The target is a bacterial transposase of the IS200/IS605 family.

Target sequence: MDKSLAHTRWMCKYHIIFTPKFRRKIIYNKYKESIKDILKDLCKYKGVEIIEGHLMPDHIHMLVSIPPKMSVASFMGYLKGKSALMIFERHANLKYKFGNRHFWSEGYYVSTVGLNEATIKKYIQDQEKEDQMRDKLSIKEYENPFQG

Starting minibinder sequence: DEELVAAVAKAIEESDDPALLLRIAKTIERMSKKGSPDASGLGLDLLFKVGRSGDKSPVVQNIELRLIILLSH

Here is the predicted structure of the unmutated complex.
């Protein structure tokens, strides 16, 4: 019974952004659907929940919840490595288009910054209010920058 | 408007000053609002740069928040 509290408090959410090699604009139509399904299956296998996902032609943004025993680095190494193999297996023409056989660019962005986009937007609006007070700006009242 | 894109890209590469990087982020946001096709790539460049720095200061977090929102659309 005592174990449930640790798991609840350990669930951390991360913004993760990564790109195809050379920022190729390849994530569209049938490739977009295939990549989406591959990433969804790989996340499910590791117990990673995809809270939000945005597949753009030249990058992927995911908001994920990662189990506490797995580091972000370990998860991303697995995700990028396995997905690249599966993408090339299913789309052999892409393997040769990518020359050196790396589908994803090296590296990724990861952050725990902001988990609520509405709160983030309000925070940014308040920062602009502070910046614009020096630049003679008519400012609408916004009372609570941190209560999203 | 390739001159602006090149200037912004160069500024991203050369600056480590968070105040200047915030101004660059705001410039990228304005480019995005005007429909510039290059705003996404510049946003990725800046986001990856500040992400690699590991800087968690409020100014850098503001930059990251702005760019995450921009790159979600």
């Amino acid at each position: 019974m005592d174990k449930s509290l640790a798991h609840t408090r350990w669930m951390c959410k991360y913004h993760i952004i990564f790109t195809p090699k050379f920022r190729r604009k390849i994530i569209y139509n049938k490739y977009k659907e295939s990549i989406k399904d591959i990433l969804k299956d790989l996340c499910k296998y590791k117990g990673v929940e995809i809270i939000e996902g945005h597949l753009m032609p030249d990058h992927i943004h995911m908001l994920v919840s990662i189990p506490p025993k797995m580091s972000v680095a370990s998860f991303m190494g697995y995700l990028k490595g396995k997905s690249a193999l599966m993408i090339f297996e299913r789309h052999a023409n892409l393997k040769y288009k990518f020359g050196n056989r790396h589908f994803w660019s090296e590296g990724y962005y990861v952050s725990t910054v902001g988990l609520n986009e509405a709160t983030i937007k309000k925070y940014i609006q308040d920062q602009e209010k502070e910046d614009q007070m020096r630049d003679k700006l008519s400012i609408k009242e916004y009372e609570n920058p941190f209560q999203g | 408007d390739e001159e602006l894109v090149a200037a912004v890209a160069k500024a991203i590469e050369e600056s480590d000053d968070p105040a200047l990087l915030l101004r660059i982020a705001k410039t990228i946001e304005r480019m995005s609002k005007k429909g510039s096709p290059d705003a996404s790539g510049l946003g990725l460049d800046l986001l990856f740069k500040v992400g690699r720095s590991g800087d968690k200061s409020p100014v850098v977090q503001n930059i990251e928040l702005r760019l995450i929102i921009l790159l979600s659309h």

Every structure and every effect on binding described here is predicted by computation, not measured.

## Mutant 1: Phe48 to Ile

Changing Phe48 to Ile, in helix 3 of the binder, is expected to hurt badly. In the starting design, the phenyl ring lies against the target's Tyr108 and Tyr109, whereas the mutant cannot be placed on the target with confidence. Isoleucine is also hydrophobic, so what is missing is probably the reach and flat face of the ring. The starting design remains the incumbent, the best design so far.

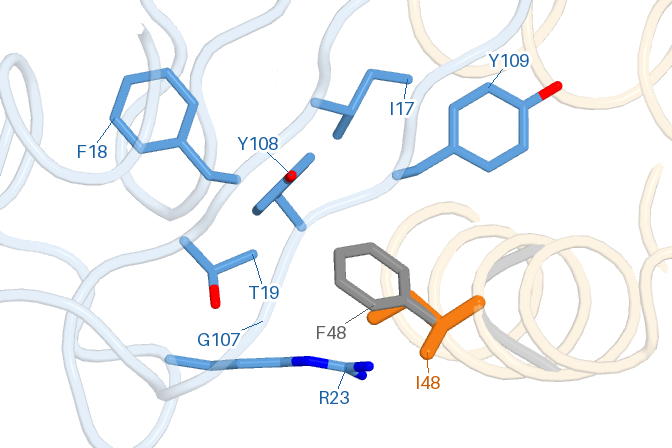
Binder Phe48 to Ile, overlaid on the incumbent's pose, with the old side chain in gray, the new one in orange and target residues, including Thr19, Tyr108 and Tyr109, in blue. Each close-up shows one of several predicted models, with close polar atoms joined by dashes; the description keeps to bonds found in a majority of the models.

## Mutant 2: Asp45 to Glu

Lengthening Asp45 to Glu, also in helix 3, is expected to hurt. The aspartate forms a salt bridge with Arg23 in a target loop. Glutamate carries the same charge but finds no lasting partner here, and the backbone of binder Gly41 loses its hydrogen bond to that arginine too. One extra methylene seems enough to upset the local geometry, and Asp45 stays.

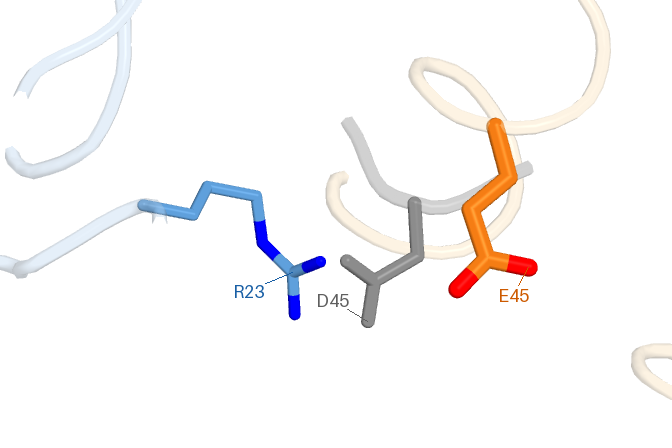
Binder Asp45 to Glu, beside target Arg23.

## Mutant 3: Ser40 to Lys

The substitution of Ser40 to Lys in helix 3 is expected to hurt, and it is dropped. Serine only grazes the target's Asp58 and His59. Although a lysine might in principle pair with that aspartate, the mutant has no reliably modelled binding mode. This spot may have little room for a long side chain.

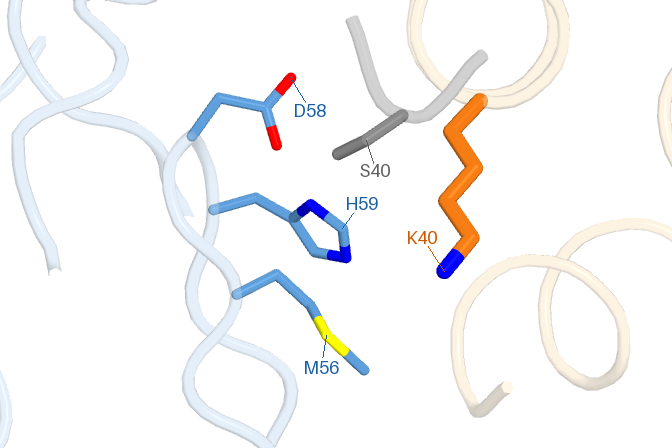
Binder Ser40 to Lys, with target Met56, Asp58 and His59.

## Mutant 4: Arg66 to Lys

In helix 4, Arg66 to Lys is expected to make little difference. Arginine brushes Gln127 on a target helix, while lysine rests against it and donates a hydrogen bond. A new hydrogen bond need not be a net gain, perhaps because both partners would otherwise bond with water. The incumbent keeps Arg66.

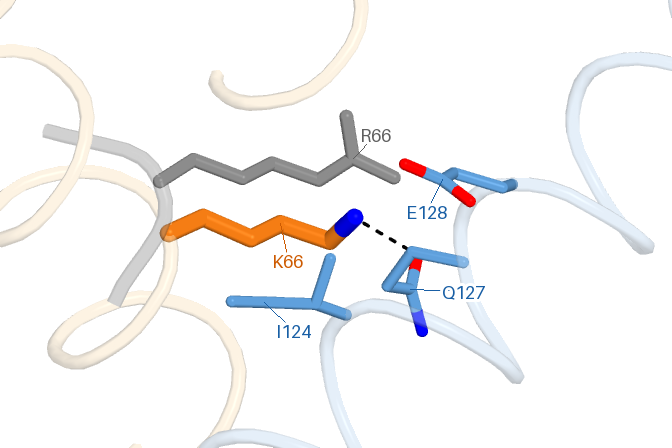
Binder Arg66 to Lys, near target Ile124, Gln127 and Glu128.

## Mutant 5: Arg66 to Ala

Trimming the same residue, Arg66 to Ala, is expected to hurt severely. The complex is no longer predicted with confidence, which the arginine's faint contact with target Gln127 does not explain. Since lysine is tolerated, a long, positively charged side chain may be what matters, possibly for attraction to acidic neighbors such as target Glu128. Arg66 is retained.

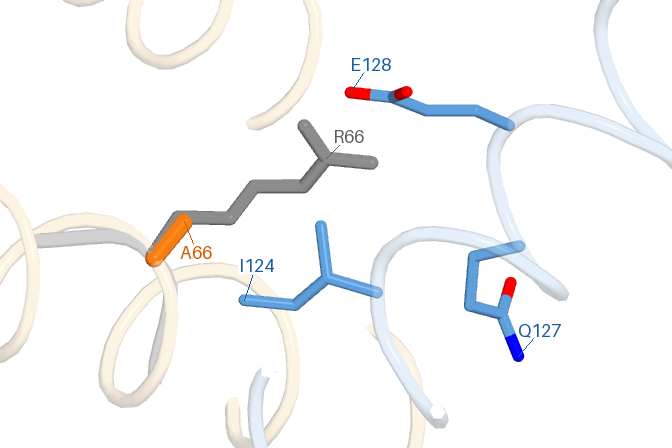
Binder Arg66 to Ala, overlaid on the incumbent's pose near target Ile124, Gln127 and Glu128.

## Mutant 6: Leu47 to Gln

Back in helix 3, Leu47 to Gln is expected to hurt a great deal. Leucine presses against Tyr109 on a target strand, and with glutamine the binder's position becomes uncertain. The likely cause is that a polar amide is a poor cover for an aromatic surface, since it must shed water without an assured hydrogen bond in return. The incumbent stands.

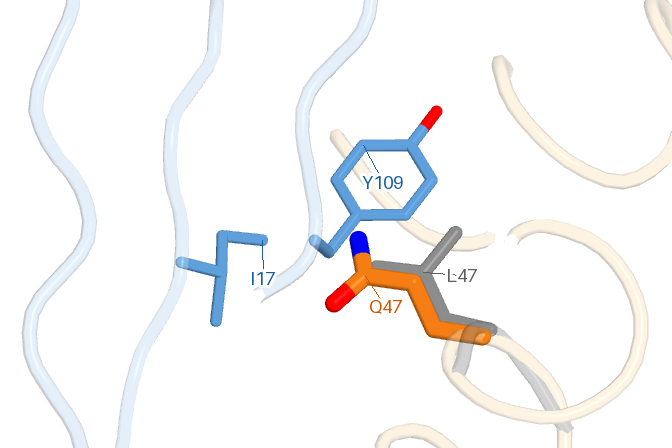
Binder Leu47 to Gln, superposed on the incumbent's pose with target Ile17 and Tyr109.

## Mutant 7: Leu44 to Tyr

Enlarging Leu44 to Tyr is expected to hurt badly. This helix 3 leucine nestles among the target's Thr19, Arg23 and His59, and the tyrosine mutant yields no dependable model of the complex. A site bordered so closely probably cannot hold a long, rigid ring. Leu44 stays.

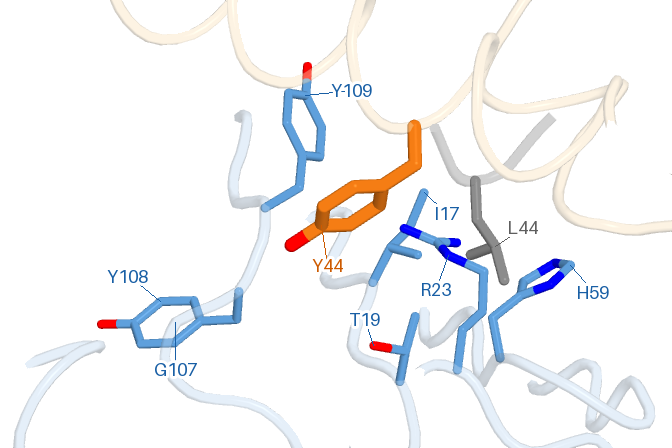
Binder Leu44 to Tyr, among target residues including Thr19, Arg23, His59 and Tyr109.

## Mutant 8: Ile24 to Val

Shortening Ile24 to Val, in helix 2 of the binder, is expected to help. Neither side chain touches the target consistently in this comparison, so the contacts offer no explanation. Removing a methyl group might let the binder's helices settle together differently, but that is conjecture. This mutant becomes the incumbent, and Val24 is carried forward.

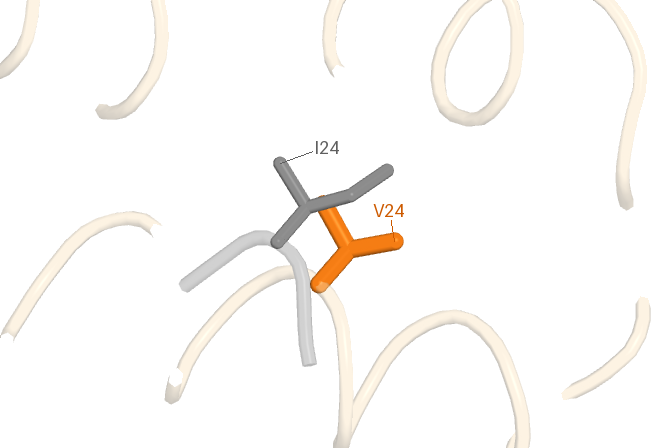
Binder Ile24 to Val, with no target residue near enough to be drawn.

## Mutant 9: Leu44 to Phe

On the new incumbent, Leu44 to Phe is expected to hurt severely. Leucine's fit against target Thr19, Arg23 and His59 again gives way to an uncertain placement of the binder. Phenylalanine lacks tyrosine's hydroxyl and still fares poorly, which points to the bulk or shape of the ring as the shared problem. The substitution is discarded.

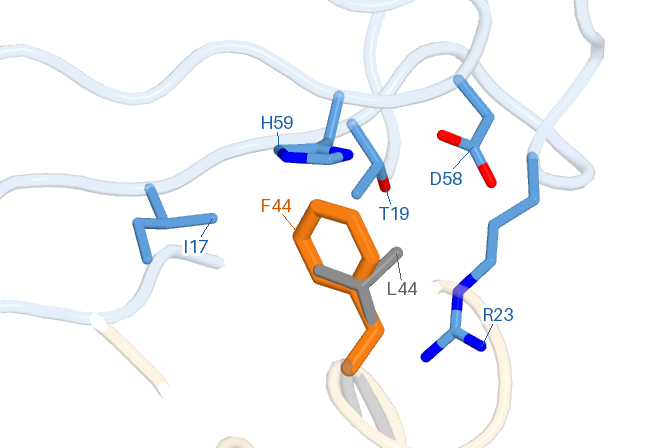
Binder Leu44 to Phe, overlaid on the incumbent's pose near target Thr19, Arg23 and His59.

## Mutant 10: Ser72 to Leu

Near the end of helix 4, Ser72 to Leu is expected to hurt greatly. Serine sits against target His54, bonds to it through the backbone, and also forms a hydrogen bond with target His61. Leucine touches these histidines and reaches target Tyr123, but the hydrogen bonds disappear. Farther away, binder Arg30 leaves target Tyr142, and binder Glu64 loses its hydrogen bond to target Tyr109. The larger, nonpolar residue appears to shift the binder as well as remove a polar anchor, and Ser72 is kept.

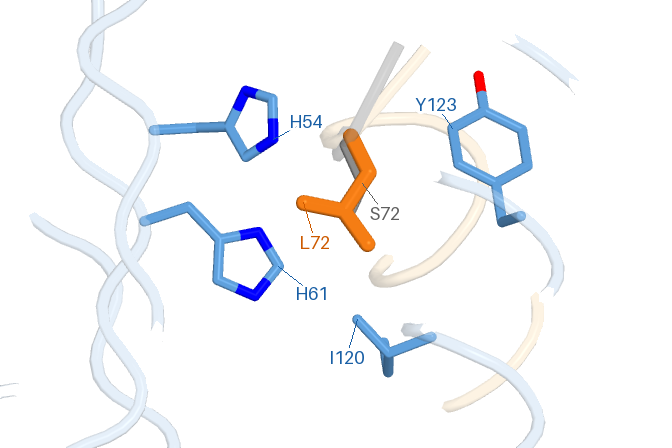
Binder Ser72 to Leu, with the incumbent overlaid on the mutant's pose beside target His54, His61, Ile120 and Tyr123.

## Mutant 11: Ser40 to Tyr

Changing Ser40 to Tyr is expected to hurt. Where serine skims target Asp58 and His59, the ring leans on target Met56 and His59. Meanwhile, binder Arg30 parts from target Tyr142, and binder Phe48 from target Ile17. Taken with the lysine result, this suggests that a large residue here disturbs how the rest of the binder sits. The incumbent is unchanged.

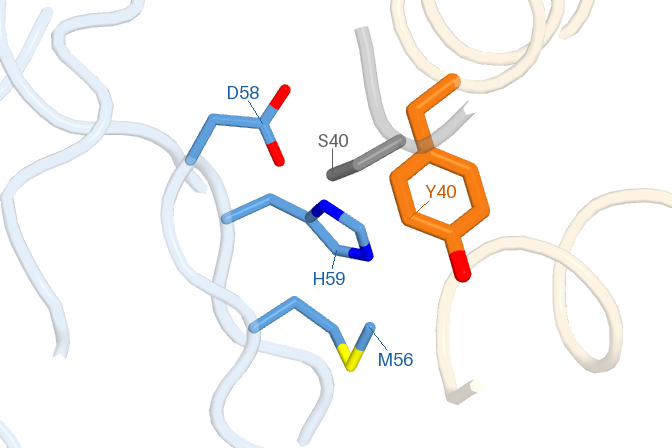
Binder Ser40 to Tyr, next to target Met56, Asp58 and His59.

## Mutant 12: Ser72 to Gln

A polar substitution in helix 4, Ser72 to Gln, is expected to hurt. Glutamine preserves the backbone hydrogen bond to target His54 and lies against His54 and His61, but it does not reproduce serine's hydrogen bond to the latter. Leucine loses that bond too, so the short hydroxyl side chain seems well matched to the distance. Keeping the backbone bond may be why glutamine costs less. Ser72 remains.

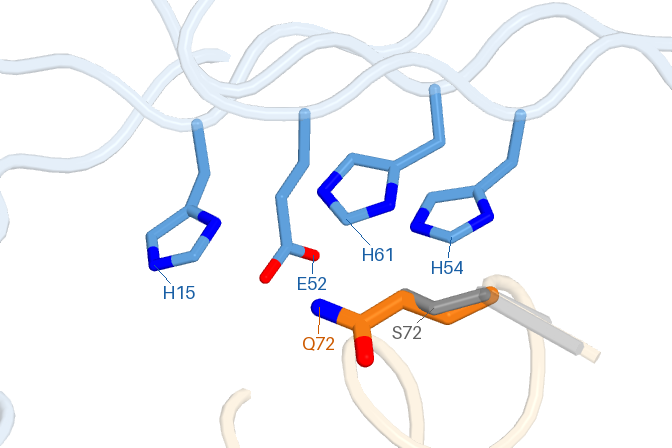
Binder Ser72 to Gln, with target His15, Glu52, His54 and His61.

## Mutant 13: Leu47 to Ile

Switching Leu47 to Ile in helix 3 is expected to help greatly. Isoleucine keeps the contact with target Tyr109 and adds one with Ile17 on another target strand, while binder Phe48 now meets target Thr19. The two isomers differ in shape, with isoleucine branching at the beta carbon, next to the backbone. That branch plausibly seats this stretch of helix better on the target's sheet, though no single new contact can be given the credit. The mutant, carrying Val24 and Ile47, becomes the incumbent.

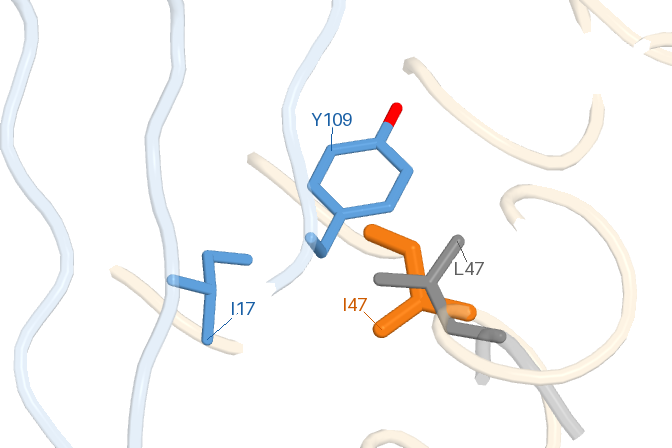
Binder Leu47 to Ile, beside target Ile17 and Tyr109.

## Mutant 14: Glu64 to Asp

Shortening Glu64 to Asp in helix 4 is expected to hurt. Glutamate forms a hydrogen bond with target Tyr109 and lies along both that ring and target Val113. Aspartate holds on to the tyrosine but no longer reaches the valine, and binder Ile47 loses touch with target Ile17. Length therefore seems to count along with the carboxylate, and Glu64 is retained.

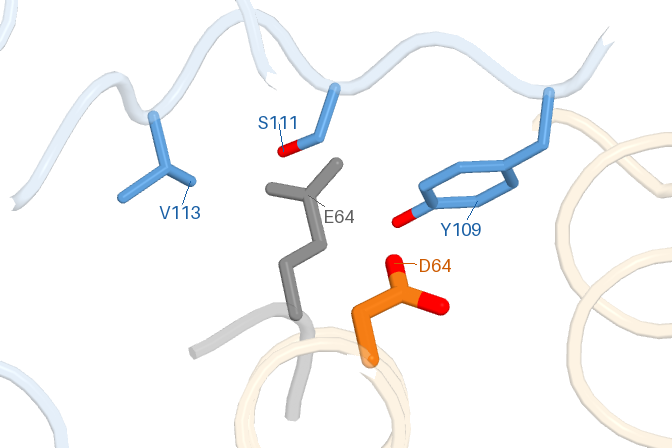
Binder Glu64 to Asp, near target Tyr109, Ser111 and Val113.

## Mutant 15: Ile47 to Val

The substitution of Ile47 to Val is expected to be roughly neutral. Valine still touches target Tyr109 but gives up target Ile17, which binder Leu71 now contacts. Binder Ile69 also comes to rest on target Glu117, and binder His73 forms a hydrogen bond with that glutamate. These gains may offset the loss, or the beta branch shared by valine and isoleucine may matter more than reach. The incumbent keeps Ile47.

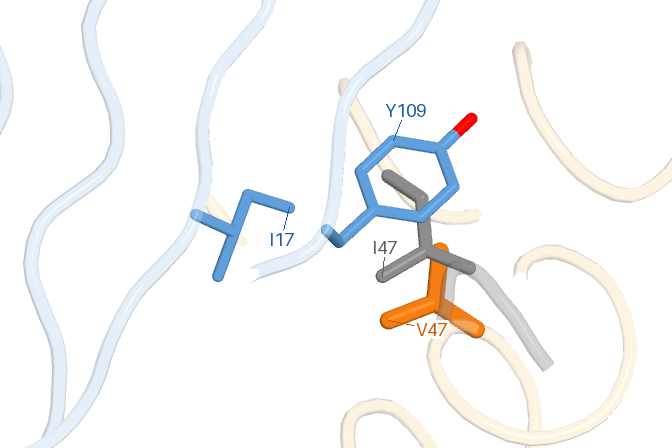
Binder Ile47 to Val, with target Ile17 and Tyr109.

## Mutant 16: Asp45 to Glu

Tried again with Val24 and Ile47 in the binder, Asp45 to Glu is still expected to hurt. This time glutamate maintains the salt bridge with target Arg23, yet the backbone hydrogen bond from binder Gly41 to the arginine is lost once more. That recurring loss suggests that the shorter aspartate holds the arginine where it can also reach the binder's backbone. Asp45 stays.

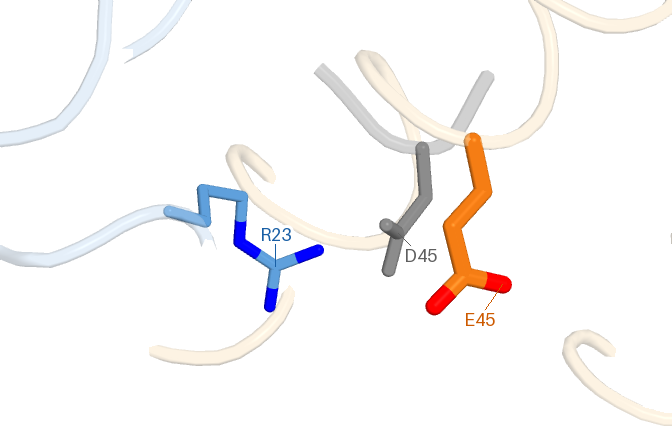
Binder Asp45 to Glu, shown with target Arg23.

## Mutant 17: Glu64 to Met

Changing Glu64 to Met is expected to hurt badly. Methionine has a similar length and remains against target Tyr109, but it makes no hydrogen bond there and loses the contact with target Val113. Aspartate, which keeps the bond, costs less, so the carboxylate and the reach probably both contribute. The mutant is set aside.

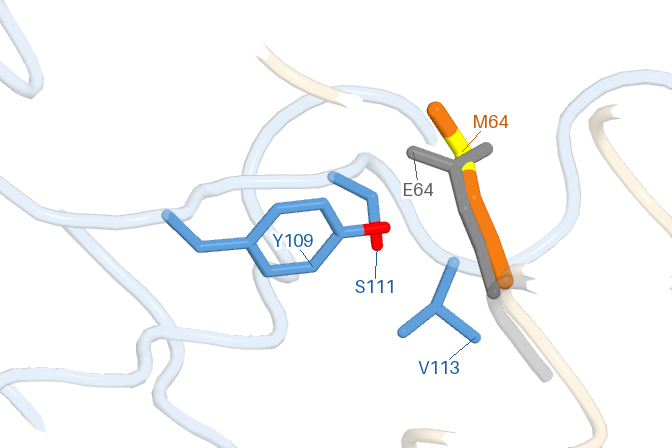
Binder Glu64 to Met, beside target Tyr109, Ser111 and Val113.

## Mutant 18: Leu71 to Pro

Late in helix 4, Leu71 to Pro is expected to hurt severely. Leucine rests on target His59 and bonds to it through the backbone, whereas the proline mutant has no trustworthy docked arrangement. Proline lacks an amide hydrogen and restricts the backbone, so it likely distorts the helical turn that carries binder Ser72 as well. Leu71 is kept.

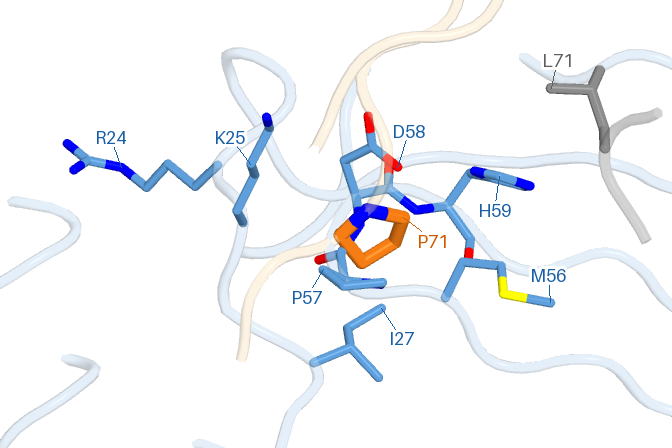
Binder Leu71 to Pro, superposed on the incumbent's pose near target residues including Met56, Asp58 and His59.

## Mutant 19: Leu65 to Ile

No appreciable change is expected from Leu65 to Ile in helix 4. Leucine lies against Ile120 and Ile124 on a target helix, while isoleucine meets Val113 in a target loop instead. One hydrophobic contact surface appears to be traded for another of similar worth, and the incumbent stands.

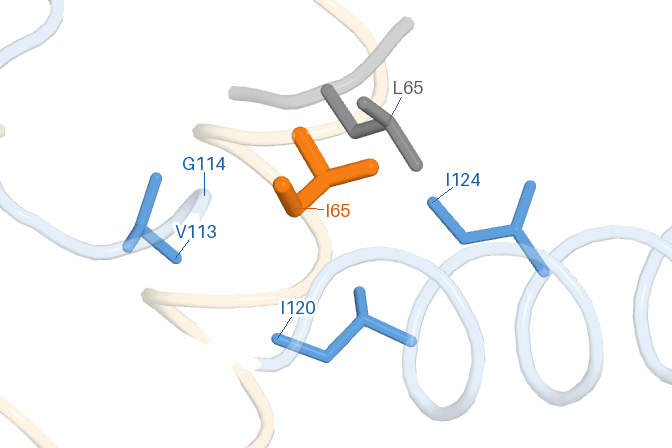
Binder Leu65 to Ile, among target Val113, Gly114, Ile120 and Ile124.

## The resulting design

The best design overall carries two substitutions, Ile24 to Val and Leu47 to Ile. Its complex is modelled with confidence, and it is predicted to bind far better than the starting design.

Final sequence: DEELVAAVAKAIEESDDPALLLRVAKTIERMSKKGSPDASGLGLDLIFKVGRSGDKSPVVQNIELRLIILLSH

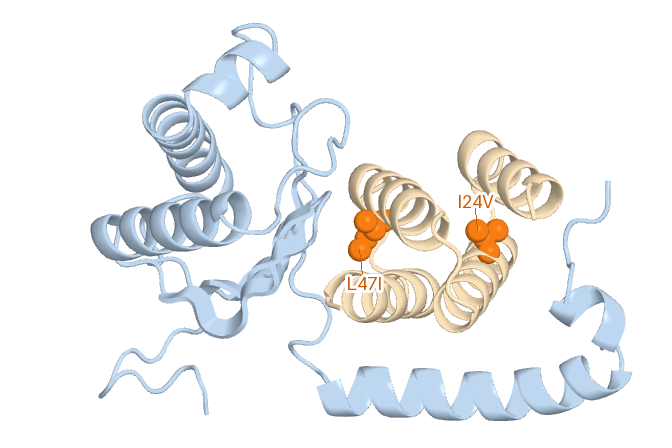
The whole final complex, with the target in pale blue, the binder in pale orange and the substituted binder side chains, Val24 and Ile47, as orange spheres.

## What this target wants from a binder

The predictions favor an interface carried by binder helices 3 and 4. On helix 3, they favor leucine at position 44 among target Thr19, Arg23 and His59, a beta-branched hydrophobic residue at 47 against target Tyr109, and phenylalanine at 48 against target Tyr108 and Tyr109. Aspartate is preferred at 45, where it shares target Arg23 with the backbone of binder Gly41. Position 40 does best with the small serine, which forms a hydrogen bond with target Asp58 in the final model.

On helix 4, the predictions favor glutamate at 64 for target Tyr109 and Val113, leucine at 71 for target His59, and serine at 72 for target His54 and His61. Position 65 accepts leucine or isoleucine, and 66 accepts arginine or lysine.

In the final model, binder Ala7, Val8, Ala11, Leu20 and Val24 also gather around target Phe146, although Val24 shows no such steady contact when first introduced. Binder Lys26 pairs with target Asp131, and binder Arg30, Gln61 and Ile68 lie against target Tyr142, Val113 and the His15 and Tyr109 patch, respectively. Apart from position 24, none of these is varied, so their preferences remain open.

The predictions disfavor large residues at binder positions 40 and 72, aromatic rings at 44, a polar amide at 47, loss of the ring at 48, loss of the carboxylate at 64, truncation at 66 and proline at 71. Even where charge is preserved, they favor a particular length: the shorter acid at 45 and the longer one at 64.